The binders described here are modelled against a MarR family winged helix-turn-helix transcriptional regulator from Clostridiaceae. The surface in question is mostly helical, with a short stretch of loop, and mixes aromatic and greasy side chains with charged ones.

Target sequence: MEFSMGRNLSFIYRSYHKYMNKVLKDLNVCAGEFPILLALSKREGLGQNELSRVVRMNKSLVSRHIQTLSSKGFINIEQKKESNNKNILSLSSDGKKLIPKIITAKNNWEEEVLKDFTTKEKECFFNMLNKLVDISYNIVQNNT

The starting design is a 64-residue minibinder: SNKFTIEDLEVLLGILQVMIAIFDAIFENGDDDDIDDELQEMAGFAYVLYEDYLEEYEEKKKQQ

Here is the predicted structure of the unmutated complex.
Amino acid sequence: MEFSMGRNLSFIYRSYHKYMNKVLKDLNVCAGEFPILLALSKREGLGQNELSRVVRMNKSLVSRHIQTLSSKGFINIEQKKESNNKNILSLSSDGKKLIPKIITAKNNWEEEVLKDFTTKEKECFFNMLNKLVDISYNIVQNNT
Amino acid sequence: SNKFTIEDLEVLLGILQVMIAIFDAIFENGDDDDIDDELQEMAGFAYVLYEDYLEEYEEKKKQQ
């Protein structure tokens, strides 16, 4: 059996996603809700369509997460009567209190991963990954 | 946030850039309605974290 680069990268991000999901569950947050919460922490008053573009999730998935976050009391939804599709979204005070806790959990995992690398190993890894990024972008541009 | 060195951020950005390239390839080859919800959520993590670390990286580069 042969390990591929894509399989190895898939294992890394699934592992990170599973870790964050476990920690976010203790905060009463699902993994799919984290990108929405973080995006709103950066920009108050996002429209729902703009949020969908920022987090790169389709509108129905975003709508479901928004409904769940609102029912948990973590976001505020203000509806604009000018358009049926215009919701204005912001963090509630409870939602804002989550952000430092989520960031701490994220940083803890990343610190554990990075602590076993030397500076030289990090530099070598970065140079190799820059080459891979260029190759991957060429593949995406040429195969669409 | 301020705990990560420039070298740490370069590793994190590199990993996320490759993950984003893989996600972009998957999404461009499928219909939006056919893409798995969990996969979209994982991609959302990658995009949001990439922007966050890029901002921190650029801030630290200005201080060099």

All structures and effects on binding are computed predictions, and none comes from a laboratory experiment. Every swap is in the binder, and each mutant is compared with the parent, the best design up to that point.

## Position 44

What does Gly44Ala do in the binder's second helix? Predicted binding is about the same, so the parent stays. Alanine generally suits a helix better than glycine, but neither design settles into a reliable position on the target.

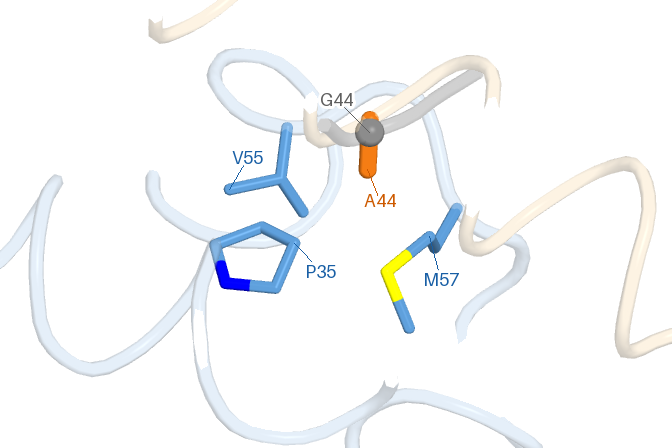
Gly44Ala near target Pro35, Val55 and Met57, with the old side chain gray, the new one orange and target residues blue. Dashes in these pictures mark polar contacts in a single prediction; the text counts only contacts that most of the models share.

## Positions 7 and 22

How does Glu7Asp + Ile22Met fare in the first helix? The pair is predicted to be tolerated, without gain. One acidic and one greasy side chain each keep their character, and the binder's placement remains uncertain.

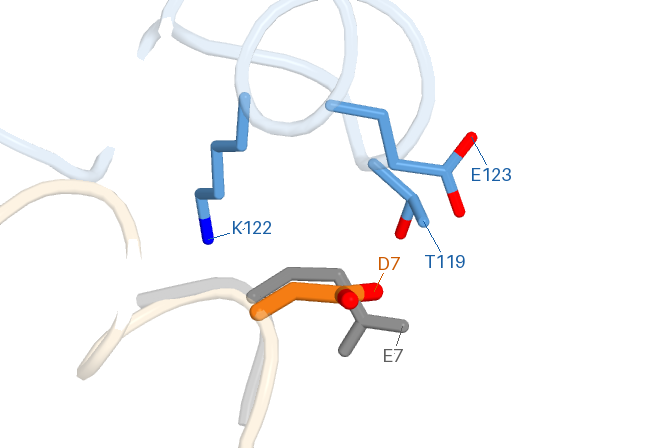
Glu7Asp near target Thr119, Lys122 and Glu123.

## Positions 7 and 12

What if an aromatic ring comes in, with Glu7Asp + Leu12Tyr? Predicted affinity hardly moves. Tyrosine offers more surface and a hydroxyl, but no dependable interface forms in which to judge them.

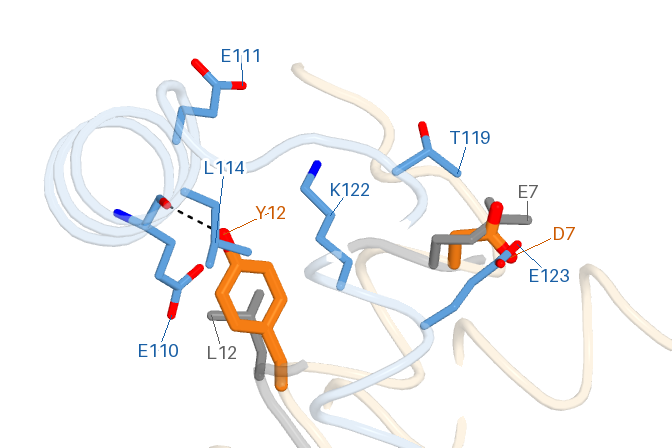
Glu7Asp + Leu12Tyr near target Glu110, Leu114 and Lys122.

## Position 39

Does Leu39Met make a difference? It leaves predicted binding essentially unchanged. A branched greasy side chain becomes a more flexible one, and the complex stays ill defined.

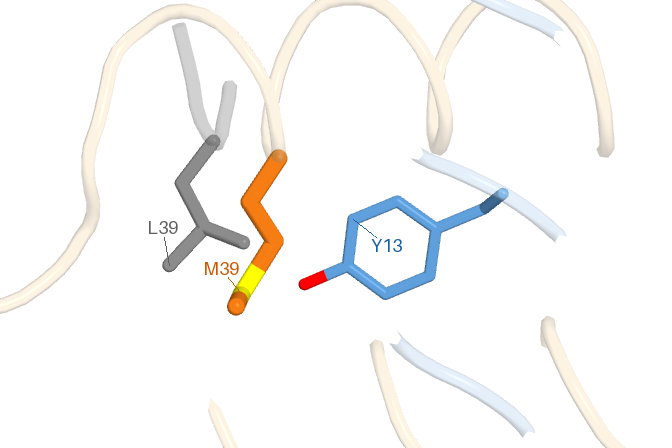
Leu39Met near target Tyr13.

## Positions 7 and 24

What happens when Glu7Gln + Asp24Asn turns two acids into amides? The mutant is predicted to bind about as the parent does. Shedding these negative charges does not fix the binder in place.

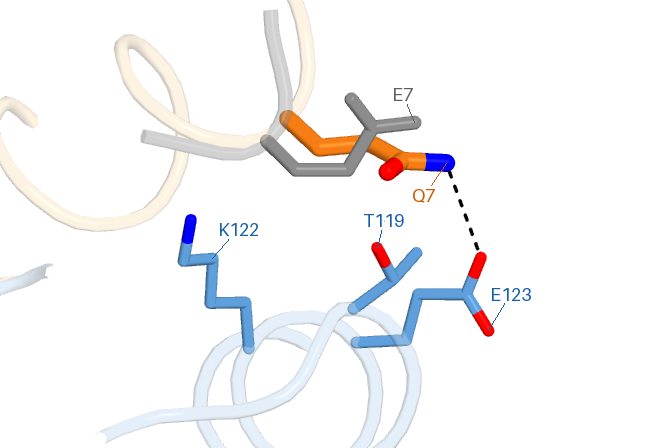
Glu7Gln near target Thr119, Lys122 and Glu123.

## Positions 7 and 55

And if a charge is reversed, as in Glu7Lys + Glu55Gln? There is no appreciable change in predicted affinity. With the placement still unresolved, this says little about which charge position 7 prefers.

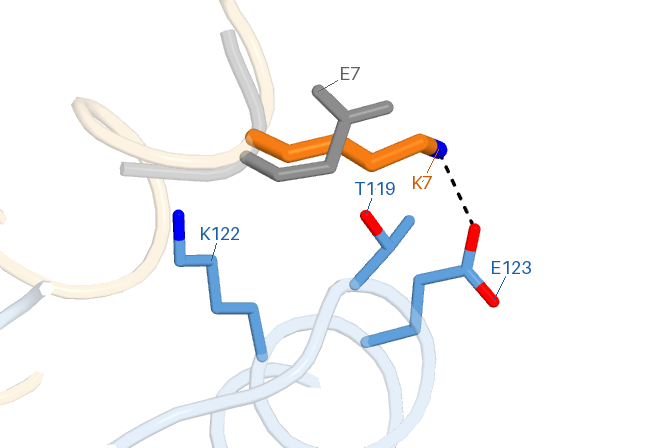
Glu7Lys near target Thr119, Lys122 and Glu123.

## Positions 41 and 52

What comes of Glu41Leu + Asp52Ser? Predicted binding is weaker, and the parent is kept. The second helix loses two acids, but neither design has trustworthy contacts that could explain the drop.

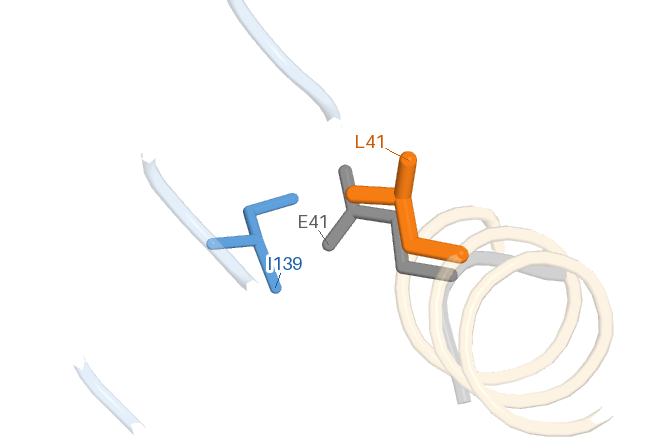
Glu41Leu near target Ile139, with the parent laid onto the mutant's pose.

## Position 42

How does Met42Glu, a greasy side chain traded for an acid, turn out? Predicted affinity increases greatly, and this mutant becomes the parent.

The binder now has a well-defined position. Its Glu42 lies against target Tyr13, Arg14 and His17, with a backbone hydrogen bond to Tyr13 and a salt bridge to Arg14. Since the swap comes alone, it earns the credit. A plausible reading is that negative charge suits this basic patch, although the salt bridge does not persist in later models.

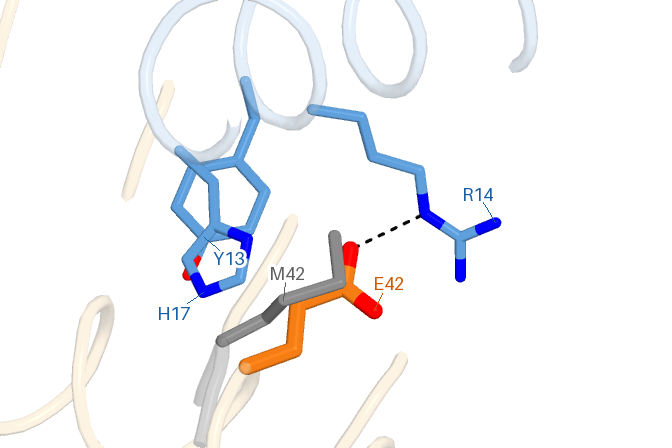
Met42Glu with target Tyr13, Arg14 and His17.

## Positions 19, 30 and 44

What does Met19Gln + Gly30Asn + Gly44Ala do to this parent? It is predicted to boost binding, and all three swaps are carried forward.

Binder Met19 rested on target Ser10 and Tyr13. Glutamine keeps the Tyr13 contact and hydrogen-bonds to Ser10, a natural partner for its amide. Binder Gly44 only grazed target Pro35 and Val55, whereas alanine's methyl nestles against Pro35 and Met57. Position 30, in a loop, makes no lasting contact either way.

Elsewhere, binder Ile15 reaches target Tyr13, while contacts with target Met57 (from Gln40), Asn107 and Phe125 fade. Ala44 may help only once the binder is seated, but its share cannot be separated here.

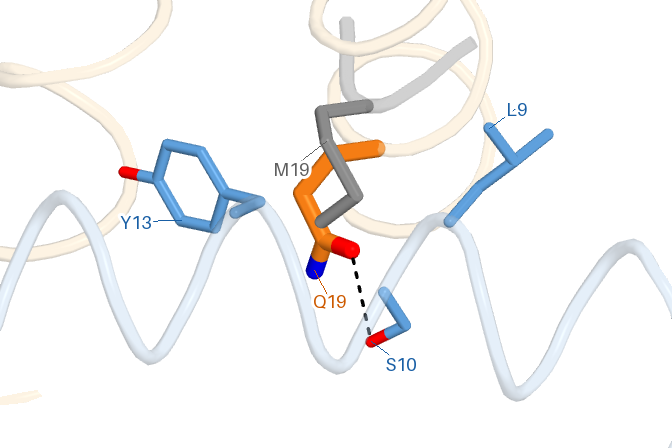
Met19Gln with target Leu9, Ser10 and Tyr13.

## Positions 42 and 46

What follows from Glu42Met + Ala46Val? Predicted binding is much weaker, so both swaps are dropped.

Methionine keeps the glutamate's contacts with target Tyr13 and His17, but lacks its charge. Valine still touches Tyr13, yet loses the backbone hydrogen bond that binder Ala46 made to it. Binder Ile15 and Leu16 also leave that ring, and Gln19 lets go of target Ser10. Valine's branch may crowd the site, though undoing Met42Glu could account for much of the loss.

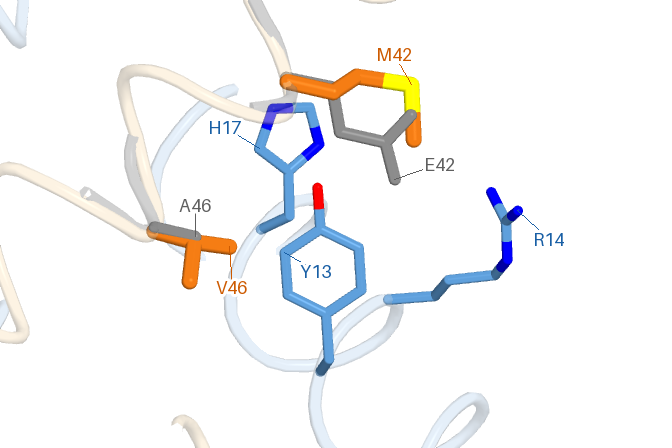
Glu42Met + Ala46Val with target Tyr13, Arg14 and His17.

## Positions 4 and 56

How does Phe4Ile + Glu56Gln fare near the binder's two ends? The pair is predicted to be advantageous and gives the new parent.

Binder Phe4 lay against target Glu110 and Leu114, while isoleucine merely brushes Glu110. Glu56 had no stable partner, and glutamine just reaches target Lys106. Binder Leu12 meanwhile shifts from target Glu110 to Trp109, a more fitting neighbor for a greasy side chain. That shift may help, but the contacts offer no clear explanation.

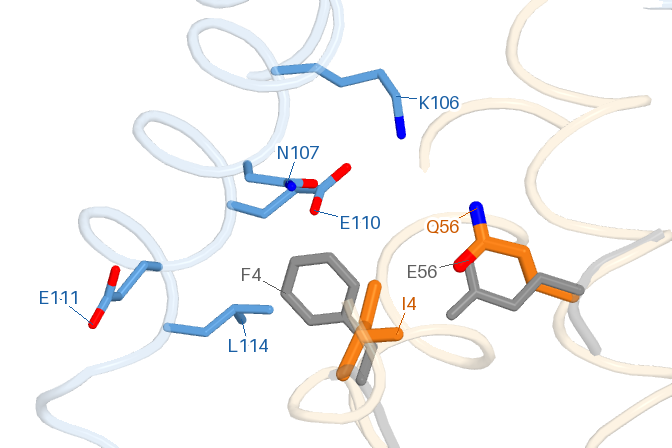
Phe4Ile + Glu56Gln with target Lys106, Glu110 and Leu114.

## Positions 10, 42 and 56

What is the effect of Glu10Lys + Glu42Lys + Gln56Ile? Predicted affinity decreases sharply, and the parent stays.

The binder no longer has a reliable position. In the parent, its Glu10 meets target Phe126, its Glu42 sits by Tyr13 and His17, and its Gln56 skims Lys106. A lysine at binder position 42 would bring positive charge near target Arg14, making repulsion a likely suspect, though the other swaps may contribute.

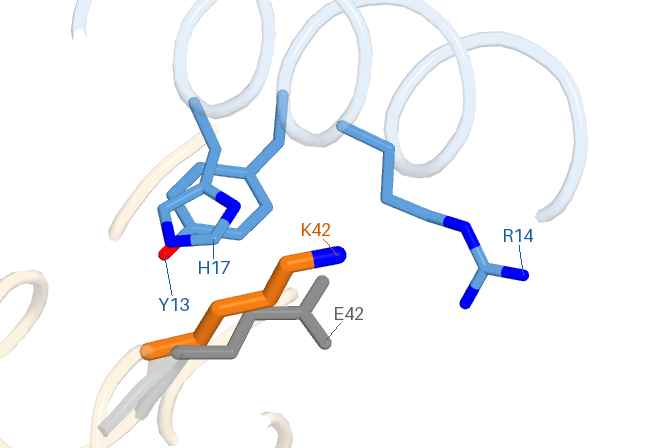
Glu42Lys near target Tyr13, Arg14 and His17, with the mutant laid onto the parent's pose.

## Position 27

Does the added hydroxyl of Phe27Tyr matter? The swap is predicted to be tolerated but brings no real gain, so it is not kept.

Phenylalanine had no consistent partner, while tyrosine hydrogen-bonds to the backbone of target Arg56. Binder Val11 and Ile15 also pick up target Leu114 and Phe125, respectively. Perhaps the new bond does little more than replace one to water.

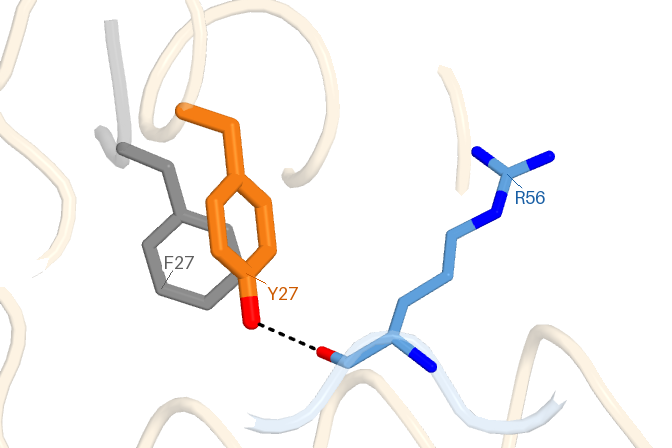
Phe27Tyr with target Arg56.

## Positions 41 and 48

How does Glu41Leu + Val48Ser turn out? It is predicted to diminish binding and is set aside.

Binder Glu41 touched target Gly32 and hydrogen-bonded to His65. Leucine spreads across Gly32, Met57, Leu61 and His65 but cannot form that bond. Binder Val48 filled a greasy patch of target Pro35, Leu38 and Val55, of which the small, polar serine reaches only Pro35. Binder Phe45 also loses target Tyr16. Either swap could be responsible.

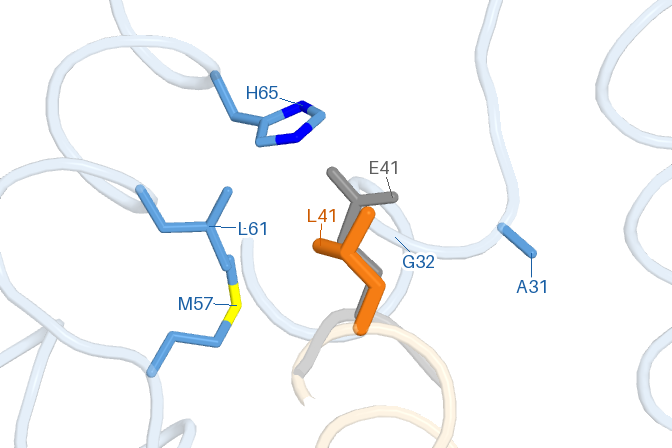
Glu41Leu with target Gly32, Met57, Leu61 and His65.

## Positions 41, 42 and 56

What about Glu41Ala + Glu42Pro + Gln56Arg? The combination is predicted to be highly damaging, leaving the parent in place.

Alanine gives up the hydrogen bond to target His65 and scarcely reaches its neighbors. Proline retains the backbone bond to target Tyr13 and the contact with His17, but no longer rests on Tyr13, lacks the charge and may strain the helix. Arginine gains a salt bridge to target Glu110 at the price of sitting near the like-charged Lys106. The blame cannot be divided among them.

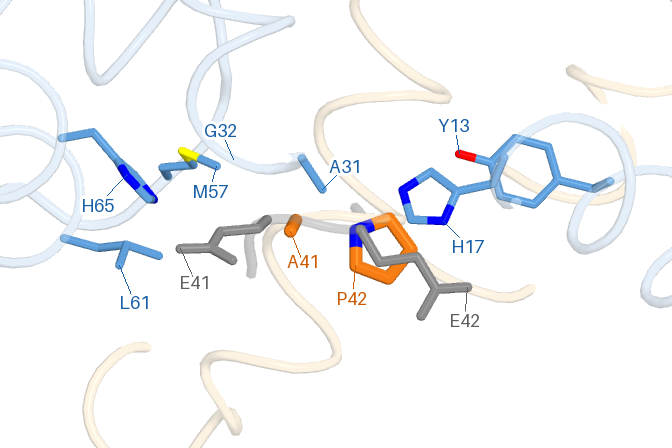
Glu41Ala + Glu42Pro with target Tyr13, His17, Gly32 and His65.

## Positions 4, 8 and 49

What does Ile4Met + Asp8Tyr + Leu49Phe do? Predicted binding is far weaker, and none of these swaps is kept.

Methionine trades a faint contact with target Glu110 for one with Lys122. Tyrosine keeps Leu114 and adds Glu110, but forfeits the salt bridge from binder Asp8 to target Lys122. Phenylalanine adds target Met20 and Leu38 to leucine's partners Tyr16, Phe34 and Lys106. The lost salt bridge or crowding by the rings may outweigh the wider contact.

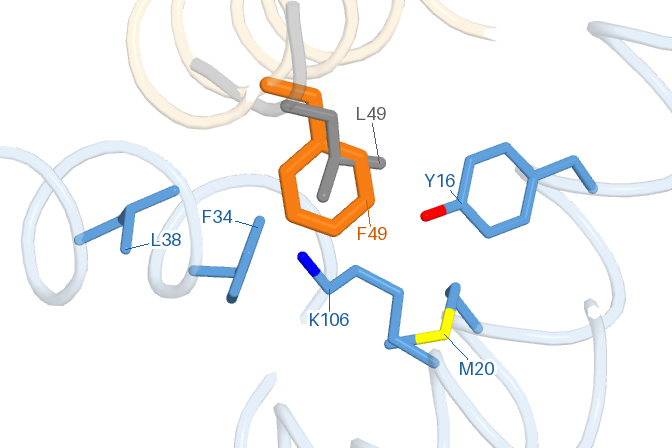
Leu49Phe with target Tyr16, Met20, Phe34, Leu38 and Lys106.

## What this target wants

The best design overall carries Phe4Ile + Met19Gln + Gly30Asn + Met42Glu + Gly44Ala + Glu56Gln, and its predicted binding is far stronger than the starting design's.

Its sequence: SNKITIEDLEVLLGILQVQIAIFDAIFENNDDDDIDDELQEEAAFAYVLYEDYLEQYEEKKKQQ

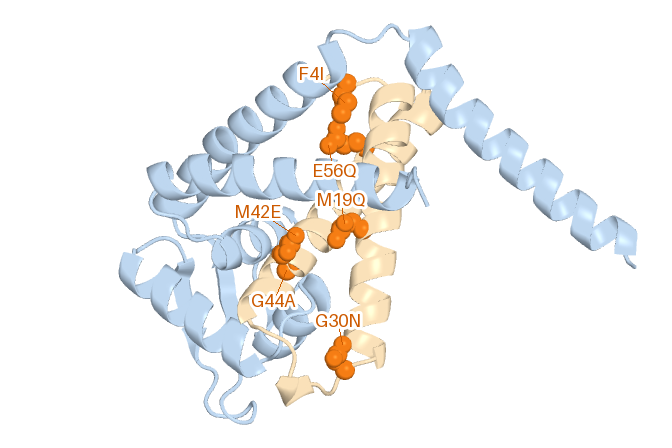
The final complex, with the target pale blue, the binder pale orange and side chains that differ from the start as orange spheres.

The predictions favor a binder whose two helices close around target Tyr13, using Ile15, Leu16, Gln19 and Phe23 on one side and Glu42, Phe45 and Ala46 on the other. Glutamate at binder position 42 has the clearest support. The other preferences rest on grouped swaps or modelled contacts.

The models favor an amide at binder position 19 for target Ser10, and alanine at 44 and 46. Binder Phe45, Val48 and Leu49 supply greasy side chains for the surface around target Tyr16, Phe34, Pro35 and Leu38. Acids complete the interface, with binder Glu41 bonding to target His65, Asp8 pairing with Lys122, Asp37 with Arg64, and Asp52 and Glu55 with the target's Lys42.

The predictions argue against mutants that give up the binder's acids at 8, 41 or 42, make position 48 small and polar, or add bulk at 46 or 49, even when the new side chains touch more of the target.